# Side-chain swaps at a nanobody interface with SdhE

The site on SdhE, an FAD assembly factor from Gammaproteobacteria, mixes nonpolar helical surface with arginines and aspartates. A binder must cover the oily patches while accommodating neighboring charges that are costly to remove from water. All structures and outcomes here were predicted by computation, and none was tested experimentally.

Target sequence: MMTASDNRRARLLWQCRRGMRELDLMLLAYVDSRYHELDAAGVQRLEQLLEYPDQVLLEVLMGRQPPADPALAELARAIRAAAGSHDG

Starting nanobody: EVQLVESGGGLVQPGRSLTLSCAASGFVVEYDFMGWYRQAPGKQRELVAAILLDAPTYADSVKGRFTISRDNAKNSIYLQMNSLRPEDTALYYCARSPVGHRDDEFPYWGQGTQVTVSS

In silico complex, binder last:
């Protein structure tokens, strides 16, 4: 049975498949491991980040271009850290 | 090499149930977009159900009757088909869209398993 939170997570998973292996892996690993720890504001920040164009998002997640918004910068670091945890 | 092997098809009466299985090898299903397609005689192949992580999606014609699931330990996906109807008669294919592909690109397919619903 899917809850309202599960529906929102499912929609986010669709947004995580960008057709770029590096982006897809980082985003999917993060949602898989961390979504349940996010409050509503955290989920909203993830939705904001996913609105970036793919090339900008790649640079942000690789740590080459930190976002000006500190909350998005912190989220980008968390996504990168989670990807490192799934390496392997 | 990537392989997808379907099983569980057969001839059943309307209203009965079947479980289809797809055993995957050569890759780990965990983050891949996995799906079931079907093709009835004279019709185009259509998506029946797909799953990304634990998030399923279904064609309208099967919602409430079919359930897709995934078992990472067995590297397999399943399709539980309840309340089968003659219009569900088709060749059912397991399909895989690897990480990095678009959600409408399924380059890997199994051989299919036949489901026939007839009185």
């Amino acid at each position: 049975m899917m809850t309202a939170s599960d529906n929102r997570r499912a929609r986010l998973l669709w947004q995580c498949r960008r057709g770029m292996r590096e982006l897809d892996l980082m985003l999917l690993a993060y949602v898989d491991s961390r979504y349940h720890e996010l409050d509503a504001a955290g989920v909203q920040r993830l939705e904001q980040l996913l609105e970036y164009p793919d090339q900008v998002l790649l640079e942000v997640l690789m740590g080459r271009q930190p976002p000006a918004d500190p909350a998005l910068a912190e989220l980008a670091r968390a996504i990168r850290a989670a990807a490192g945890s799934h390496d392997g | 090499e990537v392989q997808l092997v379907e099983s569980g098809g057969g001839l059943v009466q309307p209203g009965r149930s079947l479980t289809l299985s797809c055993a995957a090898s050569g890759f780990v299903v965990e983050y891949d977009f996995m799906g079931w397609y079907r093709q009835a005689p004279g019709k185009q192949r259509e998506l029946v159900a797909a799953i990304l992580l634990d998030a399923p999606t279904y064609a309208d014609s099967v919602k409430g009757r079919f359930t897709i699931s995934r078992d990472n330990a067995k590297n397999s996906i399943y399709l539980q088909m309840n309340s089968l109807r003659p219009e569900d008669t088709a060749l059912y294919y397991c399909a895989r869209s690897p990480v990095g592909h678009r959600d409408d690109e399924f380059p890997y397919w199994g051989q299919g398993t036949q489901v026939t619903v007839s009185s």

Numbering is sequential along each chain and follows no antibody scheme. Target residues are marked "SdhE" or "target"; all others are the binder's. Each candidate was built from and compared with the reference, the best design up to that point.

## CDR2 and CDR1 against the helices

Once L52->E was in the sequence, predicted affinity was lower. In CDR2, L52 had rested against target L13, R17 and L28, whereas the candidate could not be placed reliably. A carboxylate probably suited this leucine-lined patch poorly.

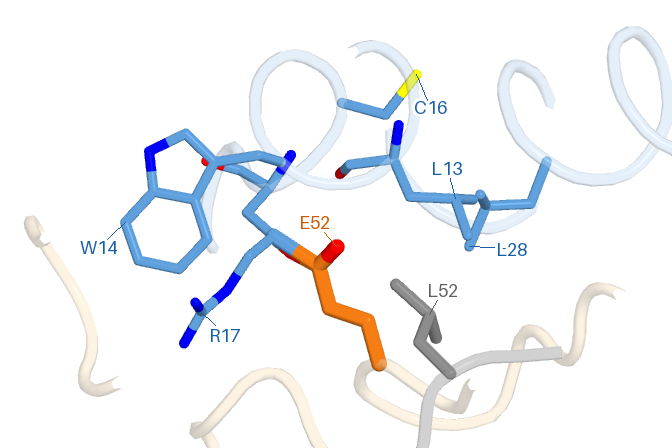
L52->E, with the old side chain gray, the new one orange, and target L13, W14, C16, R17 and L28 blue. Only one of the repeated predictions is pictured each time, with dashes for its possible hydrogen bonds; the description keeps to bonds found in a majority of the models.

When E30->K was modeled, the complex was stabilized. E30 in CDR1 had held a negative charge near target D32, and lysine turned that likely repulsion into a salt bridge. This apparently outweighed the loss of F33 packing against target R17, and the candidate became the reference.

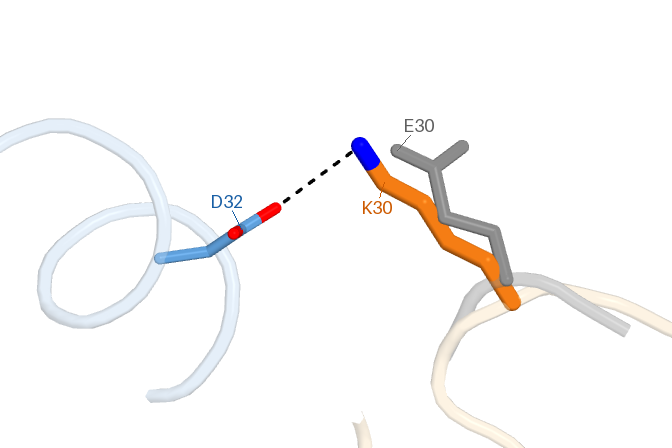
E30->K beside target D32.

## Positions across the three loops

The joint effect of A55->V and G100->S was a large drop in predicted affinity. A55 in CDR2 had touched target A10, and the backbone of G100 in CDR3 had hydrogen-bonded to target D24. No dependable binding arrangement emerged. Either larger side chain might have crowded the interface, but their effects could not be separated.

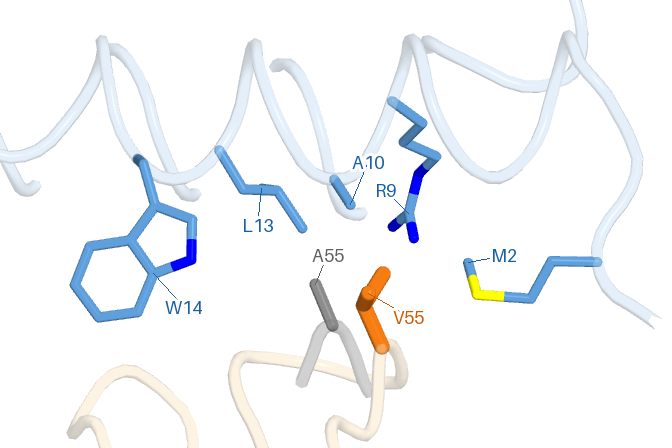
A55->V with target M2, R9, A10, L13 and W14.

With Y31->L and H101->Y in place, expected affinity was about the same, and neither swap was kept. Y31 had covered target L25, L28, A29 and D32 and hydrogen-bonded to that aspartate, while leucine only grazed the surface. Position 101 kept its bond to target R17, made through the backbone, and F33 regained contact with that arginine. The contacts did not clearly explain why losing the tyrosine cost so little.

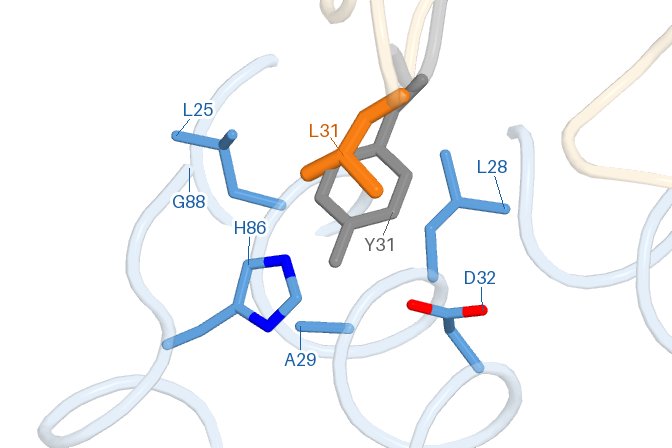
Y31->L with target L25, L28, A29, D32 and H86.

Modeling L53->K together with P98->S strongly destabilized the complex. L53 had lain against target L13 and D32, and the P98 backbone had bonded to target R17; the candidate's position on SdhE was uncertain. Lysine may have brought charge onto nonpolar surface, or serine may have loosened a CDR3 shape held by proline.

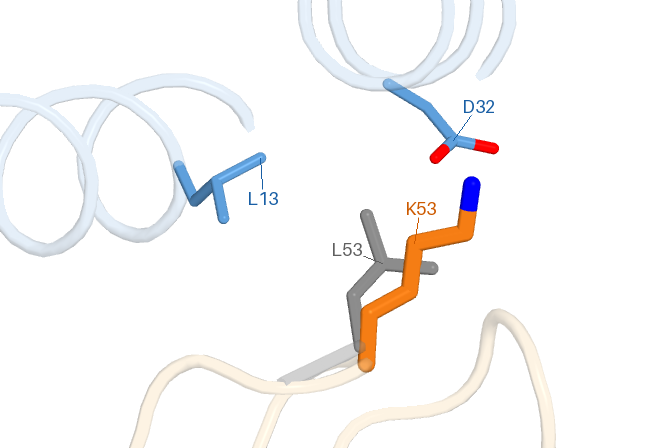
L53->K laid onto the earlier design's pose, with target L13 and D32.

R102->K left predicted affinity essentially unchanged and was not carried forward. The CDR3 arginine had only brushed target R17 and G19, and lysine made similarly faint contact with these and target R18. V99 lost its packing against target D24. Keeping the charge at a lightly engaged position plausibly made little difference.

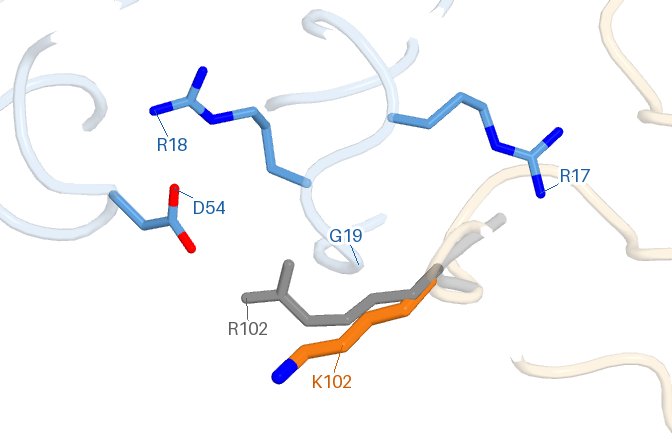
R102->K with target R17, R18, G19 and D54.

Once F33->D and D54->F were both present, computed affinity was far lower. F33 had packed against target W14, and binder D54 had formed a salt bridge with target R9. The candidate gave no trustworthy pose. Removing either the aromatic contact or the charge pair could have been responsible.

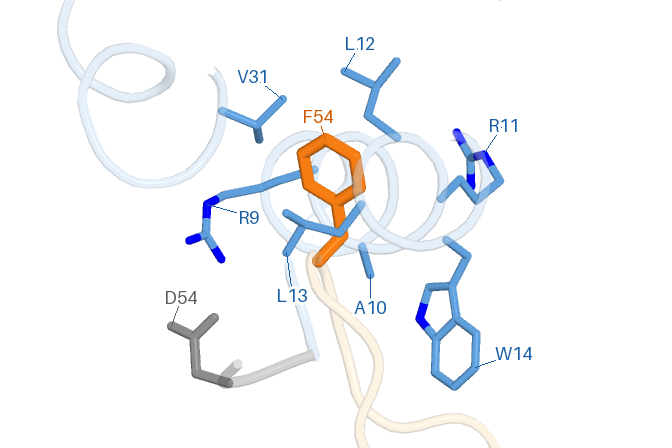
Binder D54->F laid onto the earlier design's pose, with target R9 through W14 and V31.

When A55->W was modeled, the complex became less stable. Tryptophan traded alanine's contact with target A10 for target R9, L13, V31 and Y35. Meanwhile, binder D54 lost its salt bridge to target R9, L53 left target L13, and Y31 lost its hydrogen bond to target D32. The bulky ring seemed to gain its contacts at its neighbors' expense.

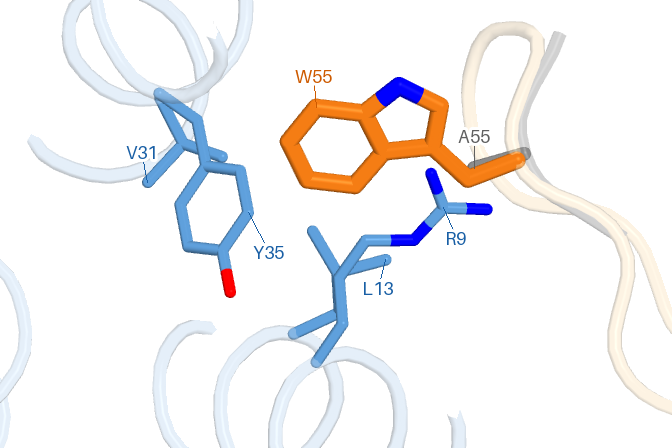
A55->W, with the old binder laid onto the new pose, beside target R9, L13, V31 and Y35.

## Around target W14 and the adjoining loop

Together, V29->N and D103->P raised predicted affinity greatly, and both entered the reference. Neither original residue had made steady contact with SdhE. N29 barely reached target R21, whereas P103 in CDR3 settled against target W14 and R17, and F33 again met that arginine. Proline may have supplied both nonpolar surface and loop rigidity, although neither swap was tested alone.

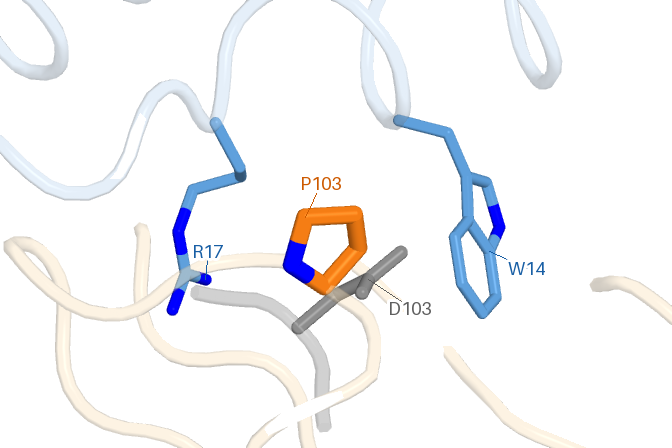
D103->P with target W14 and R17.

With G100->P in the sequence, expected affinity fell sharply. Glycine's backbone bond to target D24 gave way to one with the backbone of target G19, plus packing against target G19, M20 and R21. V99 gained target R17 but lost D24, and Y31 lost target L25. Proline has no amide hydrogen and restricts backbone angles, so it probably forced a less suitable loop shape.

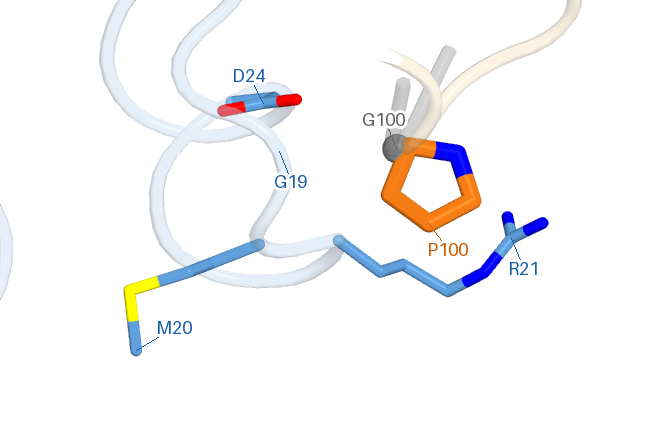
G100->P with target G19, M20, R21 and D24.

Modeling F33->Y stabilized the complex, and the swap joined the reference. The CDR1 ring still lay against target W14 and R17, and it now also hydrogen-bonded to the backbone of target W14. The added hydroxyl appeared to provide a polar anchor at no cost in packing.

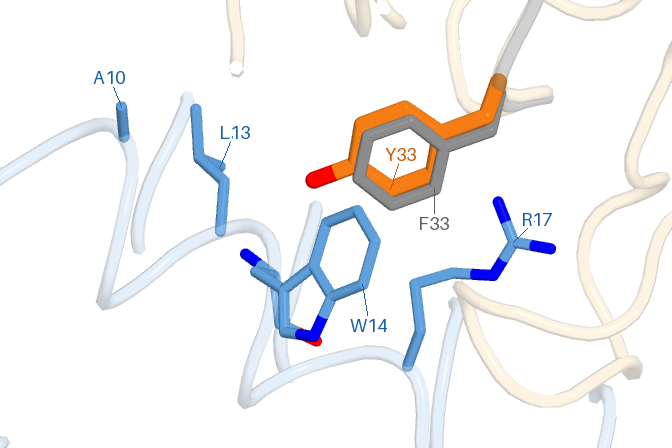
F33->Y with target A10, L13, W14 and R17.

L52->E, applied to this newer reference, lowered predicted affinity steeply. Glutamate still touched target L13 and R17 and bonded to the backbone of target W14, but it lacked leucine's contact with target L28. Y33 lost its own bond to that backbone, and T57 came away from the tryptophan. Both glutamate candidates thus suggested that position 52 needed a nonpolar side chain.

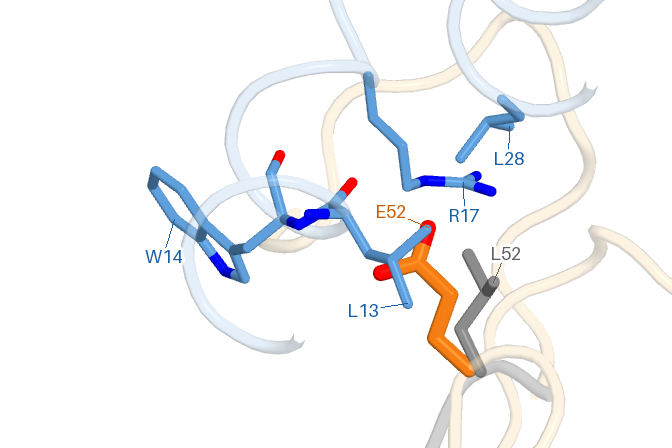
L52->E with target L13, W14, R17 and L28.

## CDR1 on the target helix from L25 to D32

Once Y31->R was introduced, computed affinity was much lower. Arginine kept the backbone bond to target R17 and contact with target L28, but gave up target L25, A29 and D32. Y33 and L52 also lost their packing against target R17, and Y33 lost its hydrogen bond. Despite the nearby aspartate, a flexible cation seemed a poor substitute for the ring.

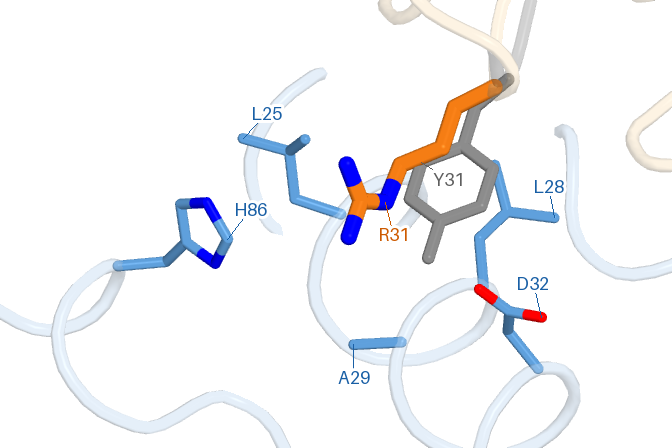
Y31->R with target L25, L28, A29, D32 and H86.

When Y31->F was modeled, the complex was destabilized. Phenylalanine preserved the ring's packing and the backbone bond, but could not hydrogen-bond to target D32; T57 also lost contact with target W14. This suggested a useful role for the hydroxyl in this reference, although the earlier leucine candidate, with its second swap and different background, had managed without it.

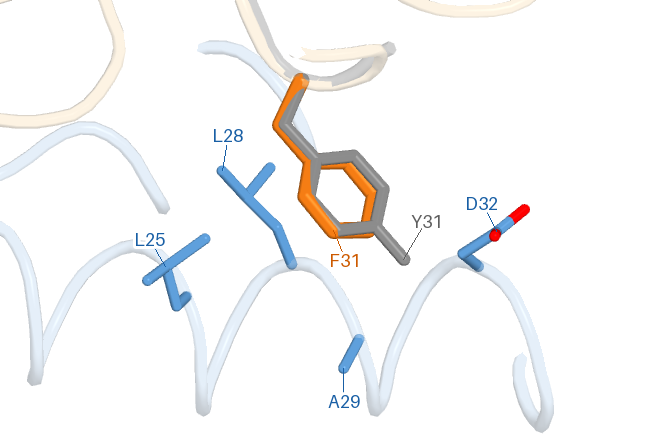
Y31->F with target L25, L28, A29 and D32.

## CDR3 near target R21 and D24

The effect of G100->N was a decrease in predicted affinity. Asparagine leaned on target R21, and the backbone bond to target D24 disappeared. As with the serine and proline candidates, the result was consistent with a turn that needed glycine's small size or conformational freedom.

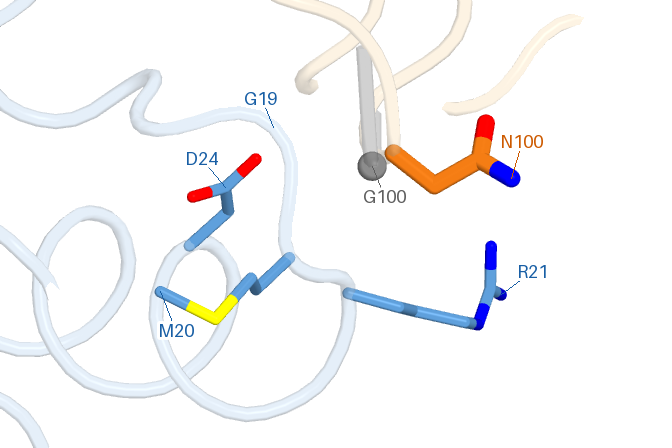
G100->N with target G19, M20, R21 and D24.

With V99->Q and R102->A in the sequence, expected affinity was far lower. Glutamine retained valine's contacts with target D24 and L25. In this reference, R102 had packed against target R18 and formed a salt bridge with target D54, whereas alanine merely skimmed target R17. Y31 lost its bond to target R17 and contact with target L25, and Y33 lost its hydrogen bond, although L52 gained target W14. The missing salt bridge was a plausible cause, but glutamine could also have contributed.

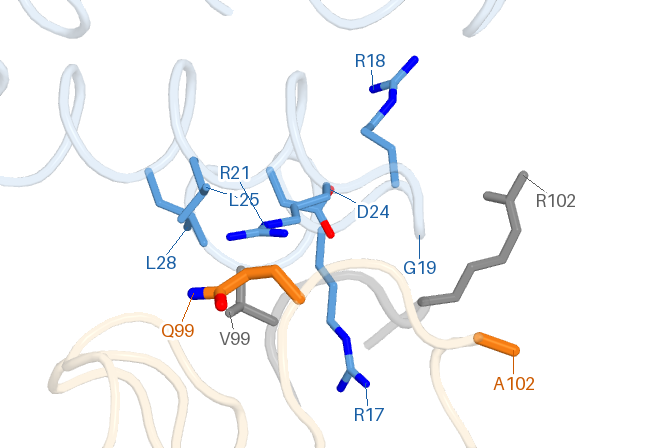
V99->Q and R102->A with target R17, R18, G19, R21, D24, L25 and L28.

Modeling V99->E markedly destabilized the complex. Glutamate formed a salt bridge with target R21 and stayed against target L25, but no longer packed against target D24. Y33 lost both its hydrogen bond and its contact with target R17. The new charge pair probably failed to repay the cost of placing an acid beside an aspartate and a leucine.

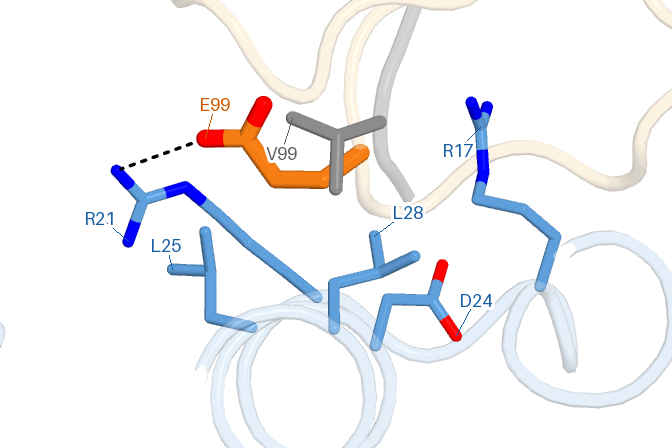
V99->E with target R17, R21, D24, L25 and L28.

## The whole interface

The best design carried V29->N, E30->K, F33->Y and D103->P. It was predicted to bind far better than the starting nanobody, and its interface was modeled with confidence.

Final sequence: EVQLVESGGGLVQPGRSLTLSCAASGFVNKYDYMGWYRQAPGKQRELVAAILLDAPTYADSVKGRFTISRDNAKNSIYLQMNSLRPEDTALYYCARSPVGHRPDEFPYWGQGTQVTVSS

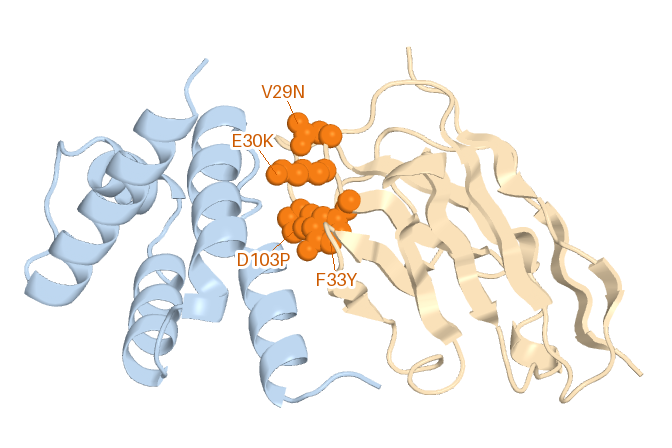
The final complex, with SdhE pale blue, the binder pale orange, and side chains that differ from the start as orange spheres.

The predictions favored a binder that surrounded target R17, with backbone hydrogen bonds from positions 31, 97, 98 and 101 and packing from Y33, L52 and P103. Tyrosine suited position 33, where it engaged target W14, and position 31, where it covered the helix and bonded to target D32. Nonpolar side chains were favored at 52 and 99 and, on evidence from paired swaps only, at 53 and 103. Complementary charges completed the site: K30 faced target D32, while the less directly tested binder D54 and R102 faced target R9 and D54, respectively.

The predictions argued against acids at 30, 52 and 99, arginine at 31, bulk at 55, and replacing glycine at 100. New contacts tended to help when they preserved the existing network of packing and hydrogen bonds.